# Reshaping a nanobody against a fungal phosphoglycerate mutase

The starting design is a 113-residue nanobody set against the loops, strands and helices of a phosphoglycerate mutase from Xylariales. Every structure and outcome here is predicted, with no binding measurements behind it.

Target sequence: MPPTIHIMRHAESEHNVIRPDGDNIRDPDLTVPGRAYAQGVVFPHMANVRVVISSPLRRAVDTALIVFGDLLQEQNAKLVVIPELKEAGFRPSNTGSPAQELREEFGYAIQLGFLRDGWWYREASHGVRVAEEVAERARQARVYVRQVANGLNDDDHIVLVTHRGTVRHLVENAPRLKNVEFRSYRFANPAGDDEDAVLTEIIEIED

Starting nanobody: EVQLVESGGGVVQPGGSLRLSCVASRIILSILTMAWYRQTPGNQRDWLATIENNDDPSYADSVKGRFTVSRDNAKNTVYLQMNSLRPEDTALYYCRDKILNYWGQGTLVTVSS

Here is the predicted structure of the unmutated complex.
């Protein structure tokens, strides 16, 4: 089997439940119930997970480390963060933290080398180009994930921890993921020579 | 399959220097965090140095100031420059990928009088 890609939405965070004031919280953290729920997750494919890749927004990093942190520690491996998985839109809740702050908060459990200064800043015009910006970031994320998958065995799995808005552009017919819910995918073109690195949902996953 | 191949080991006198190389195949080093370890017979592998994909290095206290980790992404290679070598640096040296979790087979360094 080619490497399986699981796409998971982050756990409940403050901006999900405190409206509208939650949108004004910069890089909000998980709620107490959200953290507790993530701590209770039993991921059915844990034995196969080799790489976990997350949005650098704190709610996604925390979700990834709560659900997969013991696995990563056991393997003496790092969580990968890439800015391409950040949430859509320009609200303060989607304004990230500098790499130095993430290092201070999460230590050396995460790889930060993809983050440039201001990785969270908007590079497109407000509103008019949000969908185009997110679509291109999602394409770049899929291409990166394919590069990772090329270094793995067929039975290895990759987990992406990201946001509902970004999932809409990562895959076709994107599901409306609940917090910590995931769906499983594989690359549509086994030759791996398509520019868009298109992902197709897996209908039947065997344990 | 991903392969990590170390080279540059050998015999050197105390106070000497060696430069180890680790060449990666089938993966692009620019997406990886790489590390160096060493092992003496009967002991666990000891961490020595780590370099992130943005070239940010870190070192174990035992080698800080004497060893330097670096990489050349164009050559898909990680280096360990070892200076002021001591007999206790005699070991089998391994490179390791900390993202996909692959190990090389090691290169032997002997520091002998």
């Amino acid at each position: 089997m080619p490497p399986t890609i699981h796409i998971m939405r982050h756990a409940e965070s403050e901006h999900n439940v405190i409206r509208p004031d939650g949108d004004n919280i910069r890089d909000p953290d998980l709620t107490v119930p959200g953290r507790a729920y993530a701590q209770g997750v039993v991921f059915p494919h844990m034995a196969n997970v080799r790489v976990v890749i997350s949005s650098p927004l704190r709610r996604a990093v925390d979700t990834a480390l709560i659900v997969f942190g013991d696995l990563l520690q056991e393997q003496n491996a790092k969580l990968v963060v890439i800015p391409e998985l950040k949430e859509a839109g320009f609200r303060p809740s989607n304004t990230g933290s500098p790499a130095q702050e993430l290092r201070e908060e999460f230590g050396y459990a995460i790889q930060l080398g993809f983050l440039r200064d201001g990785w969270w800043y908007r590079e497109a015009s407000h509103g008019v180009r949000v969908a185009e910006e997110v679509a291109e970031r999602a394409r770049q994320a899929r291409v990166y994930v394919r590069q990772v998958a090329n270094g793995l065995n067929d039975d290895d799995h990759i987990v992406l921890v990201t946001h509902r808005g970004t999932v809409r552009h990562l895959v076709e017919n994107a599901p409306r993921l609940k917090n910590v819910e995931f769906r499983s995918y594989r690359f549509a073109n086994p030759a791996g020579d398509d520019e868009d690195a298109v992902l197709t949902e897996i209908i039947e996953i065997e344990d | 399959e991903v392969q990590l191949v170390e080279s540059g080991g050998g015999v050197v006198q105390p106070g000497g220097s060696l430069r180890l190389s680790c060449v990666a195949s089938r993966i692009i080093l620019s997406i990886l965090t790489m590390a160096w370890y060493r092992q003496t017979p009967g002991n666990q592998r000891d961490w020595l140095a780590t370099i992130e994909n943005n070239d940010d290095p870190s070192y174990a206290d035992s080698v800080k100031g004497r060893f330097t980790v670096s990489r050349d992404n164009a050559k898909n290679t990680v280096y360990l420059q070892m200076n002021s070598l001591r007999p206790e640096d005699t070991a089998l040296y391994y490179c390791r990928d900390k993202i996909l979790n692959y190990w090389g087979q090691g290169t032997l360094v002997t520091v002998s009088s």

Numbering is sequential along each chain, not an antibody scheme. In the binder's CDR1 loop, Ile31 and Thr33 hydrogen-bond to target Gln111. CDR2 lies along the same target loop, with its Glu52 salt-bridged to target Arg103. CDR3 pairs backbones with target Lys78 and rests Ile99 against target Val80. From the framework, Val2 touches target Gly151 and Tyr37 hydrogen-bonds to target Asn76.

## 1. Ile31→Leu + Thr33→Met + Asn53→Pro

Binder Ile31 nestles against target Phe114, Tyr144 and Gln147. Thr33 meets target Lys78 and Gln111, while Asn53 hydrogen-bonds to the backbone of target Gly113.

For predicted binding, these swaps are very harmful. No reliable pose emerges, so the cause cannot be traced, and the starting design stays.

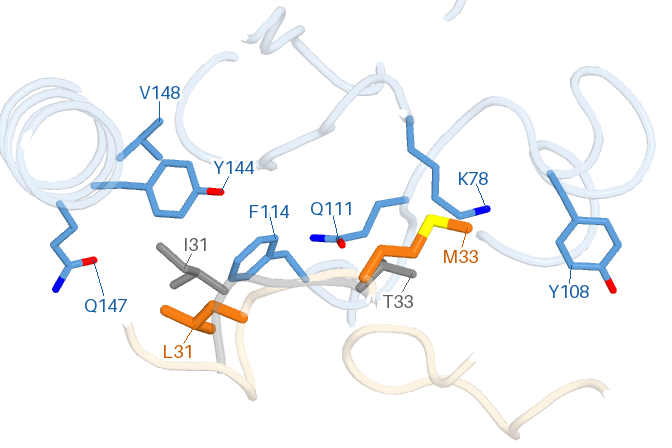
Ile31→Leu + Thr33→Met on the earlier pose near target Lys78, Gln111 and Phe114, with old side chains gray, new ones orange and target residues blue. These views use one predicted model apiece and draw its polar contacts as dashes; the text goes by what most predictions agree on, which may be fewer bonds.

## 2. Asn53→Pro + Lys98→Gln

Binder Asn53 lies against target Gln111, Gly113 and Phe114. Lys98 hydrogen-bonds to target Asn76 and pairs backbones with target Lys78.

These swaps likely make a tighter binder, and both are carried forward. Pro53 keeps the packing without the hydrogen bond, Gln98 keeps only the backbone pairing, and Glu52 now also leans on target Gln111. Proline may stiffen CDR2 usefully, though neither swap is tested alone.

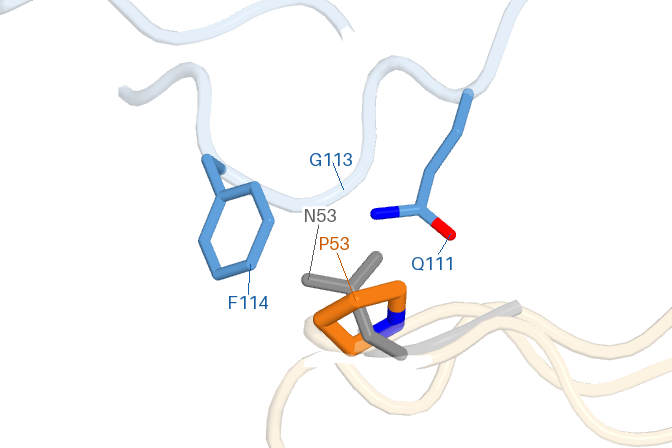
Asn53→Pro beside target Gln111, Gly113 and Phe114.

## 3. Leu32→Phe + Ile99→Asn

Binder Leu32 only grazes target Gln111, whereas Ile99 sits against target Val51, Val80 and Gln111.

The prediction for this mutant: a large loss in affinity. Phe32 reaches target Val148, but Asn99 trades its packing for a hydrogen bond to target Gln111, and binder Thr33 and Gln98 lose backbone hydrogen bonds. A polar amide probably suits the valine patch poorly.

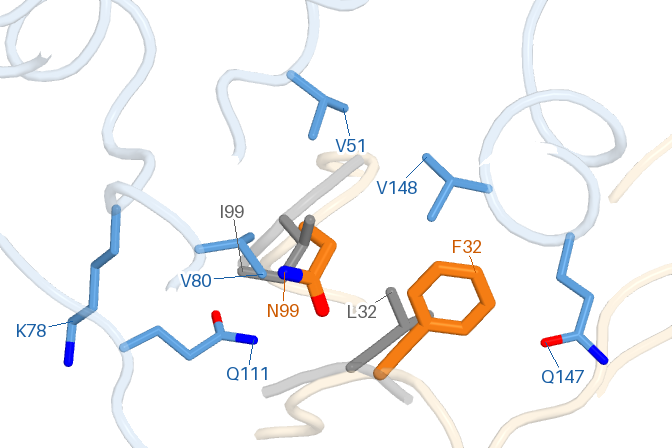
Leu32→Phe + Ile99→Asn among target Val51, Val80, Gln111 and Val148.

## 4. Asn54→Thr + Ile99→Lys + Tyr102→Thr

Binder Asn54 pairs backbones with target Gly113, Ile99 covers the valine patch, and Tyr102 hydrogen-bonds to the backbone of target Gly151.

Relative to the best design so far, the modelled interaction is far weaker. The mutant cannot be placed with confidence. Burying lysine's charge against valines is a plausible cause, but the other swaps may contribute.

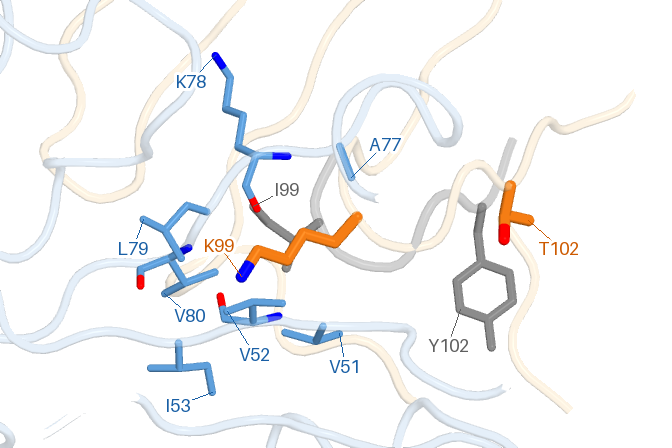
Ile99→Lys + Tyr102→Thr on the earlier pose, with target Val51, Lys78 and Val80.

## 5. Pro53→Asp

Binder Pro53 rests on target Gln111, Gly113 and Phe114.

I'd call this swap a heavy loser for predicted binding. No dependable pose results. Since neutral asparagine and proline both fit here, the trouble may be a negative charge beside binder Glu52 and the target's aromatic ring.

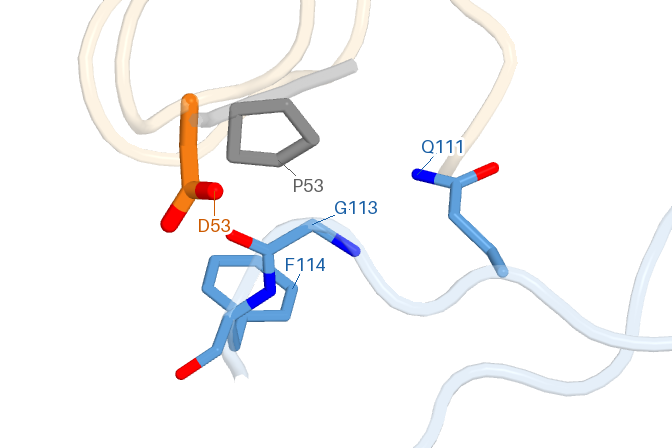
Pro53→Asp beside target Gln111, Gly113 and Phe114.

## 6. Glu52→Met

Binder Glu52 forms the salt bridge with target Arg103 and hydrogen-bonds to the target backbone at Leu112 and Gly113.

The mutant is predicted to engage the target far less strongly than the best design so far. Its placement is uncertain, probably because methionine can replace neither the carboxylate's charge nor its hydrogen bonds.

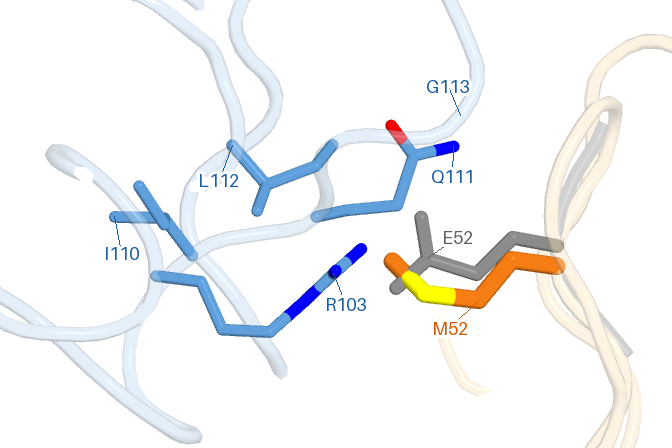
Glu52→Met with target Arg103, Leu112 and Gly113.

## 7. Ile99→Leu

Binder Ile99, which touches target Val51, Val80 and Gln111, becomes its isomer.

For modelled binding, the swap is very harmful. Leu99 keeps target Val51 and reaches Val148 but leaves Val80 and Gln111. Binder Ile31 also gains target Val148, yet Glu52 loses its salt bridge and Thr33 its packing and backbone bond. Moving the side chain's branch outward seems to shift the whole nanobody.

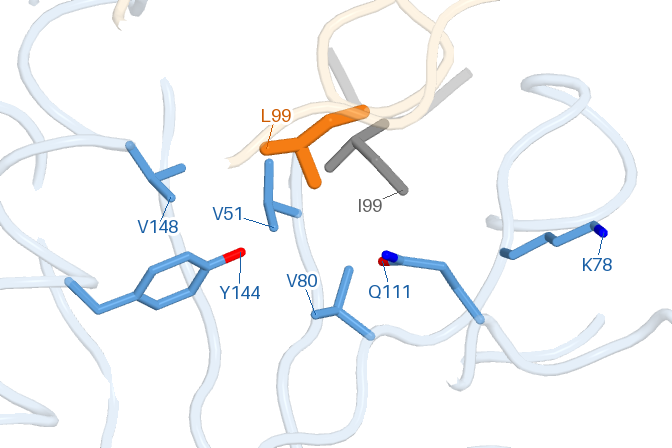
Ile99→Leu among target Val51, Val80, Gln111 and Val148.

## 8. Asn101→Thr

Binder Asn101 merely brushes target Arg50, Gln75, Asn76 and Ala77.

This swap is expected to give a tighter binder, and it is carried forward. Thr101 hydrogen-bonds to target Arg50 and rests on Ala77, while binder Arg26 gains a bond to the backbone of target Asn150. Threonine's hydroxyl and methyl plausibly suit this mixed polar and nonpolar spot.

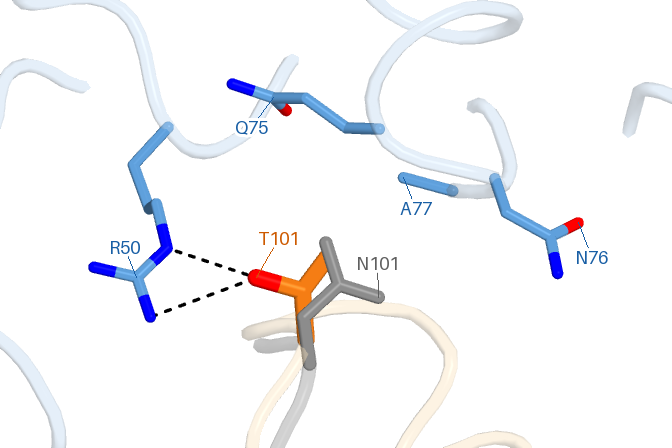
Asn101→Thr near target Arg50, Gln75, Asn76 and Ala77.

## 9. Leu32→Phe

Binder Leu32 has only a glancing contact with target Gln111.

The computed verdict: essentially no change in affinity, so leucine stays. Phe32 meets target Val148 and binder Asn54 bonds to the backbone of target Gly113, but the new Arg26 bond disappears, perhaps offsetting those gains. This points to Ile99→Asn as the problem in mutant 3.

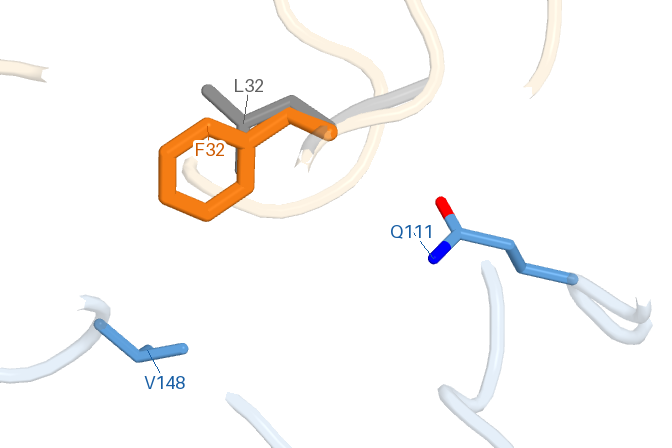
Leu32→Phe with target Gln111 and Val148.

## 10. Asn54→Tyr + Thr101→Ser

Binder Asn54 leans on target Gly113, and Thr101 links target Arg50 and Ala77.

Against the best design so far, the pair makes the predicted interaction much weaker. Tyr54 adds contact with target Phe114, but Ser101 loses the hydrogen bond and only skims target Gln75 and Ala77. Threonine's methyl may hold its hydroxyl in place, although the tyrosine could also be costly.

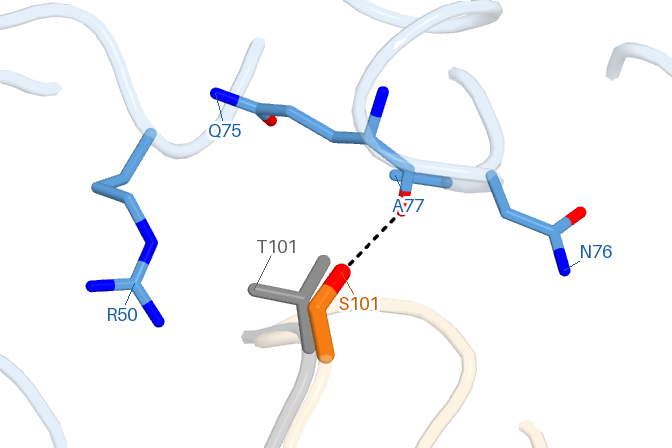
Thr101→Ser near target Arg50, Gln75 and Ala77.

## 11. Leu32→Tyr + Asp55→Tyr + Leu100→Phe

Binder Leu32 grazes target Gln111, and Asp55 has no consistent partner. Leu100 lies against target Gly151 and Leu152, its backbone bonded to target Arg50.

I'd expect this trio to be a loser for binding by a wide margin. It finds no convincing pose. Phe100 might crowd the target's helix end, but the three aromatic swaps cannot be separated.

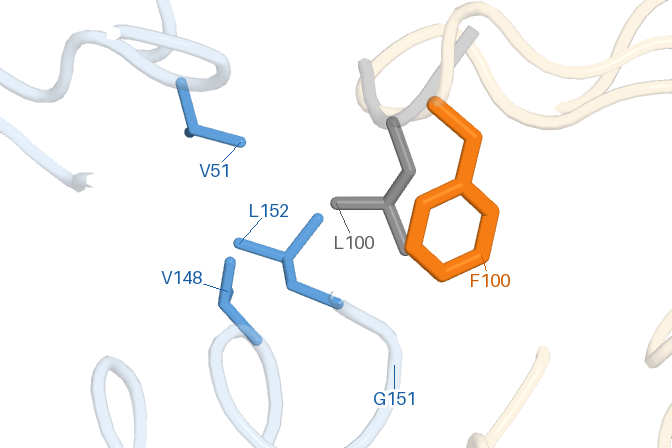
Leu100→Phe beside target Val51, Val148, Gly151 and Leu152.

## 12. Ile28→Tyr + Ile31→Thr + Pro53→Tyr

Binder Ile28 scarcely reaches target Gln147, while Ile31 and Pro53 both press on target Phe114.

This mutant is modelled as engaging far less strongly than the best design so far. Disturbed packing around target Phe114 is a possible reason, with no trustworthy pose to confirm it.

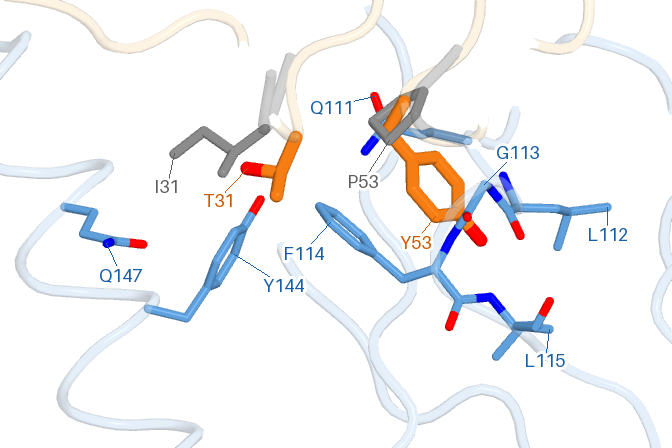
Ile31→Thr + Pro53→Tyr on the earlier pose, around target Gln111, Phe114 and Tyr144.

## 13. Thr33→Ala

Binder Thr33 touches target Lys78 and bonds to target Gln111 through both backbone and side chain.

For predicted binding, the swap is inconsequential, and threonine stays. Ala33 retains the packing and the backbone bond, suggesting that the hydroxyl adds little.

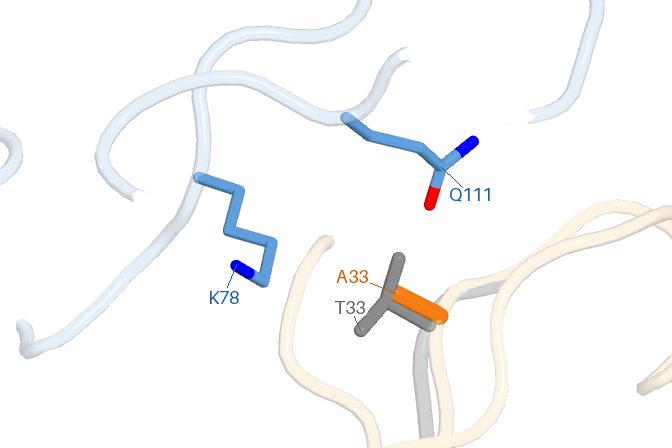
Thr33→Ala with target Lys78 and Gln111.

## 14. Ile99→Asn

Binder Ile99 now contacts target Val51, Lys78, Val80 and Gln111.

This swap likely makes a far looser binder. No credible pose remains. With asparagine as the only change, the result supports the inference that this site needs nonpolar packing.

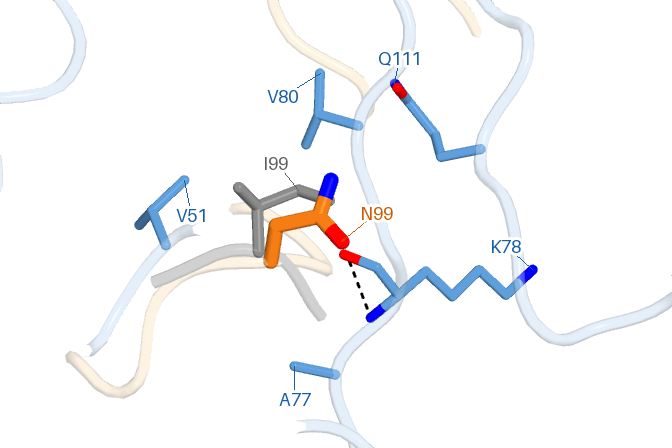
Ile99→Asn among target Val51, Lys78, Val80 and Gln111.

## 15. Leu32→Phe + Thr33→Ala + Ile99→Val

Binder Leu32 brushes target Gln111, Thr33 bonds to it, and Ile99 spans it, target Lys78 and the valine patch.

The prediction for this combination: a gain in affinity, so all three swaps are kept. Phe32 meets target Val148, Ala33 adds packing against target Gln111, and Val99 holds just target Val51 and Val80. Binder Ile31 regains a backbone bond to target Gln111.

Valine branches at the β-carbon like isoleucine, which may preserve the fit that leucine disturbs. The other two swaps are each neutral alone, so the gain could come from valine or from the combination.

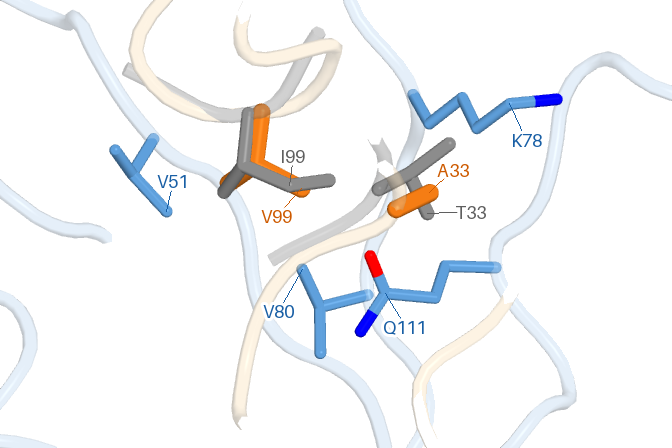
Thr33→Ala + Ile99→Val with target Val51, Lys78, Val80 and Gln111.

## 16. Phe32→Val + Thr50→Ile + Asn54→Ser

Binder Phe32 rests on target Val148, Thr50 grazes target Lys78, and Asn54 touches target Gly113.

Relative to the best design so far, the computed interaction is far weaker. Val32 falls short of target Val148, and binder Ile31 leaves target Phe114. Ile50 settles against target Lys78, Ser54 retains its contact, and binder Arg26 and Ile27 reach target Leu152 and Gly151, respectively. The lost CDR1 packing may outweigh these additions, but no single swap can be blamed.

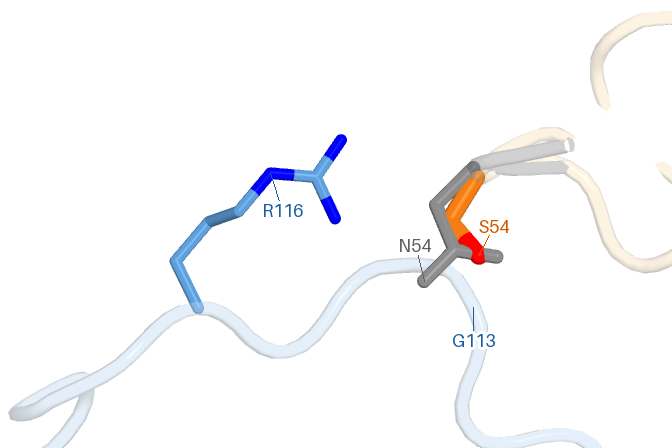
Asn54→Ser near target Gly113 and Arg116.

## What this target wants

The best design overall is mutant 15, predicted to bind far better than the start. It carries Leu32→Phe + Thr33→Ala + Asn53→Pro + Lys98→Gln + Ile99→Val + Asn101→Thr.

Final nanobody: EVQLVESGGGVVQPGGSLRLSCVASRIILSIFAMAWYRQTPGNQRDWLATIEPNDDPSYADSVKGRFTVSRDNAKNTVYLQMNSLRPEDTALYYCRDQVLTYWGQGTLVTVSS

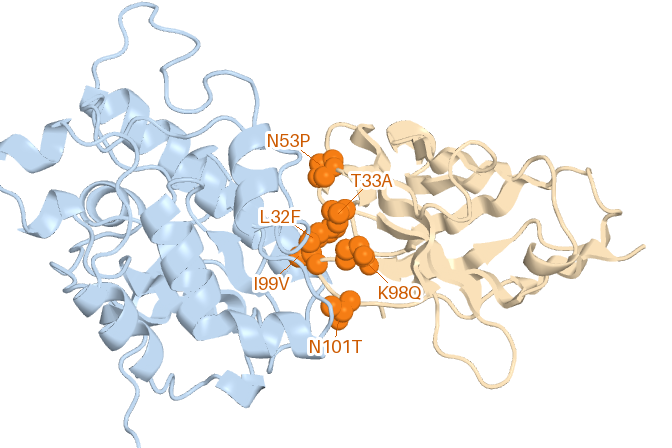
The final complex, with the target pale blue, the binder pale orange and side chains that differ from the start as orange spheres.

The predictions favor a nonpolar, β-branched side chain at binder position 99 against target Val51 and Val80, glutamate at 52 facing target Arg103, and threonine at 101 beside target Arg50 and Ala77. The favored design also packs Ile31 and Pro53 on target Phe114, Phe32 on target Val148, and Leu100 on target Gly151 and Leu152, though the evidence for each is less direct. Binder positions 33 and 98 hydrogen-bond through their backbones and accept alanine and glutamine.

The predictions argue against asparagine or leucine at 99, aspartate at 53, and losing the carboxylate at 52. Extra contacts elsewhere do not appear to make up for disturbing these anchors.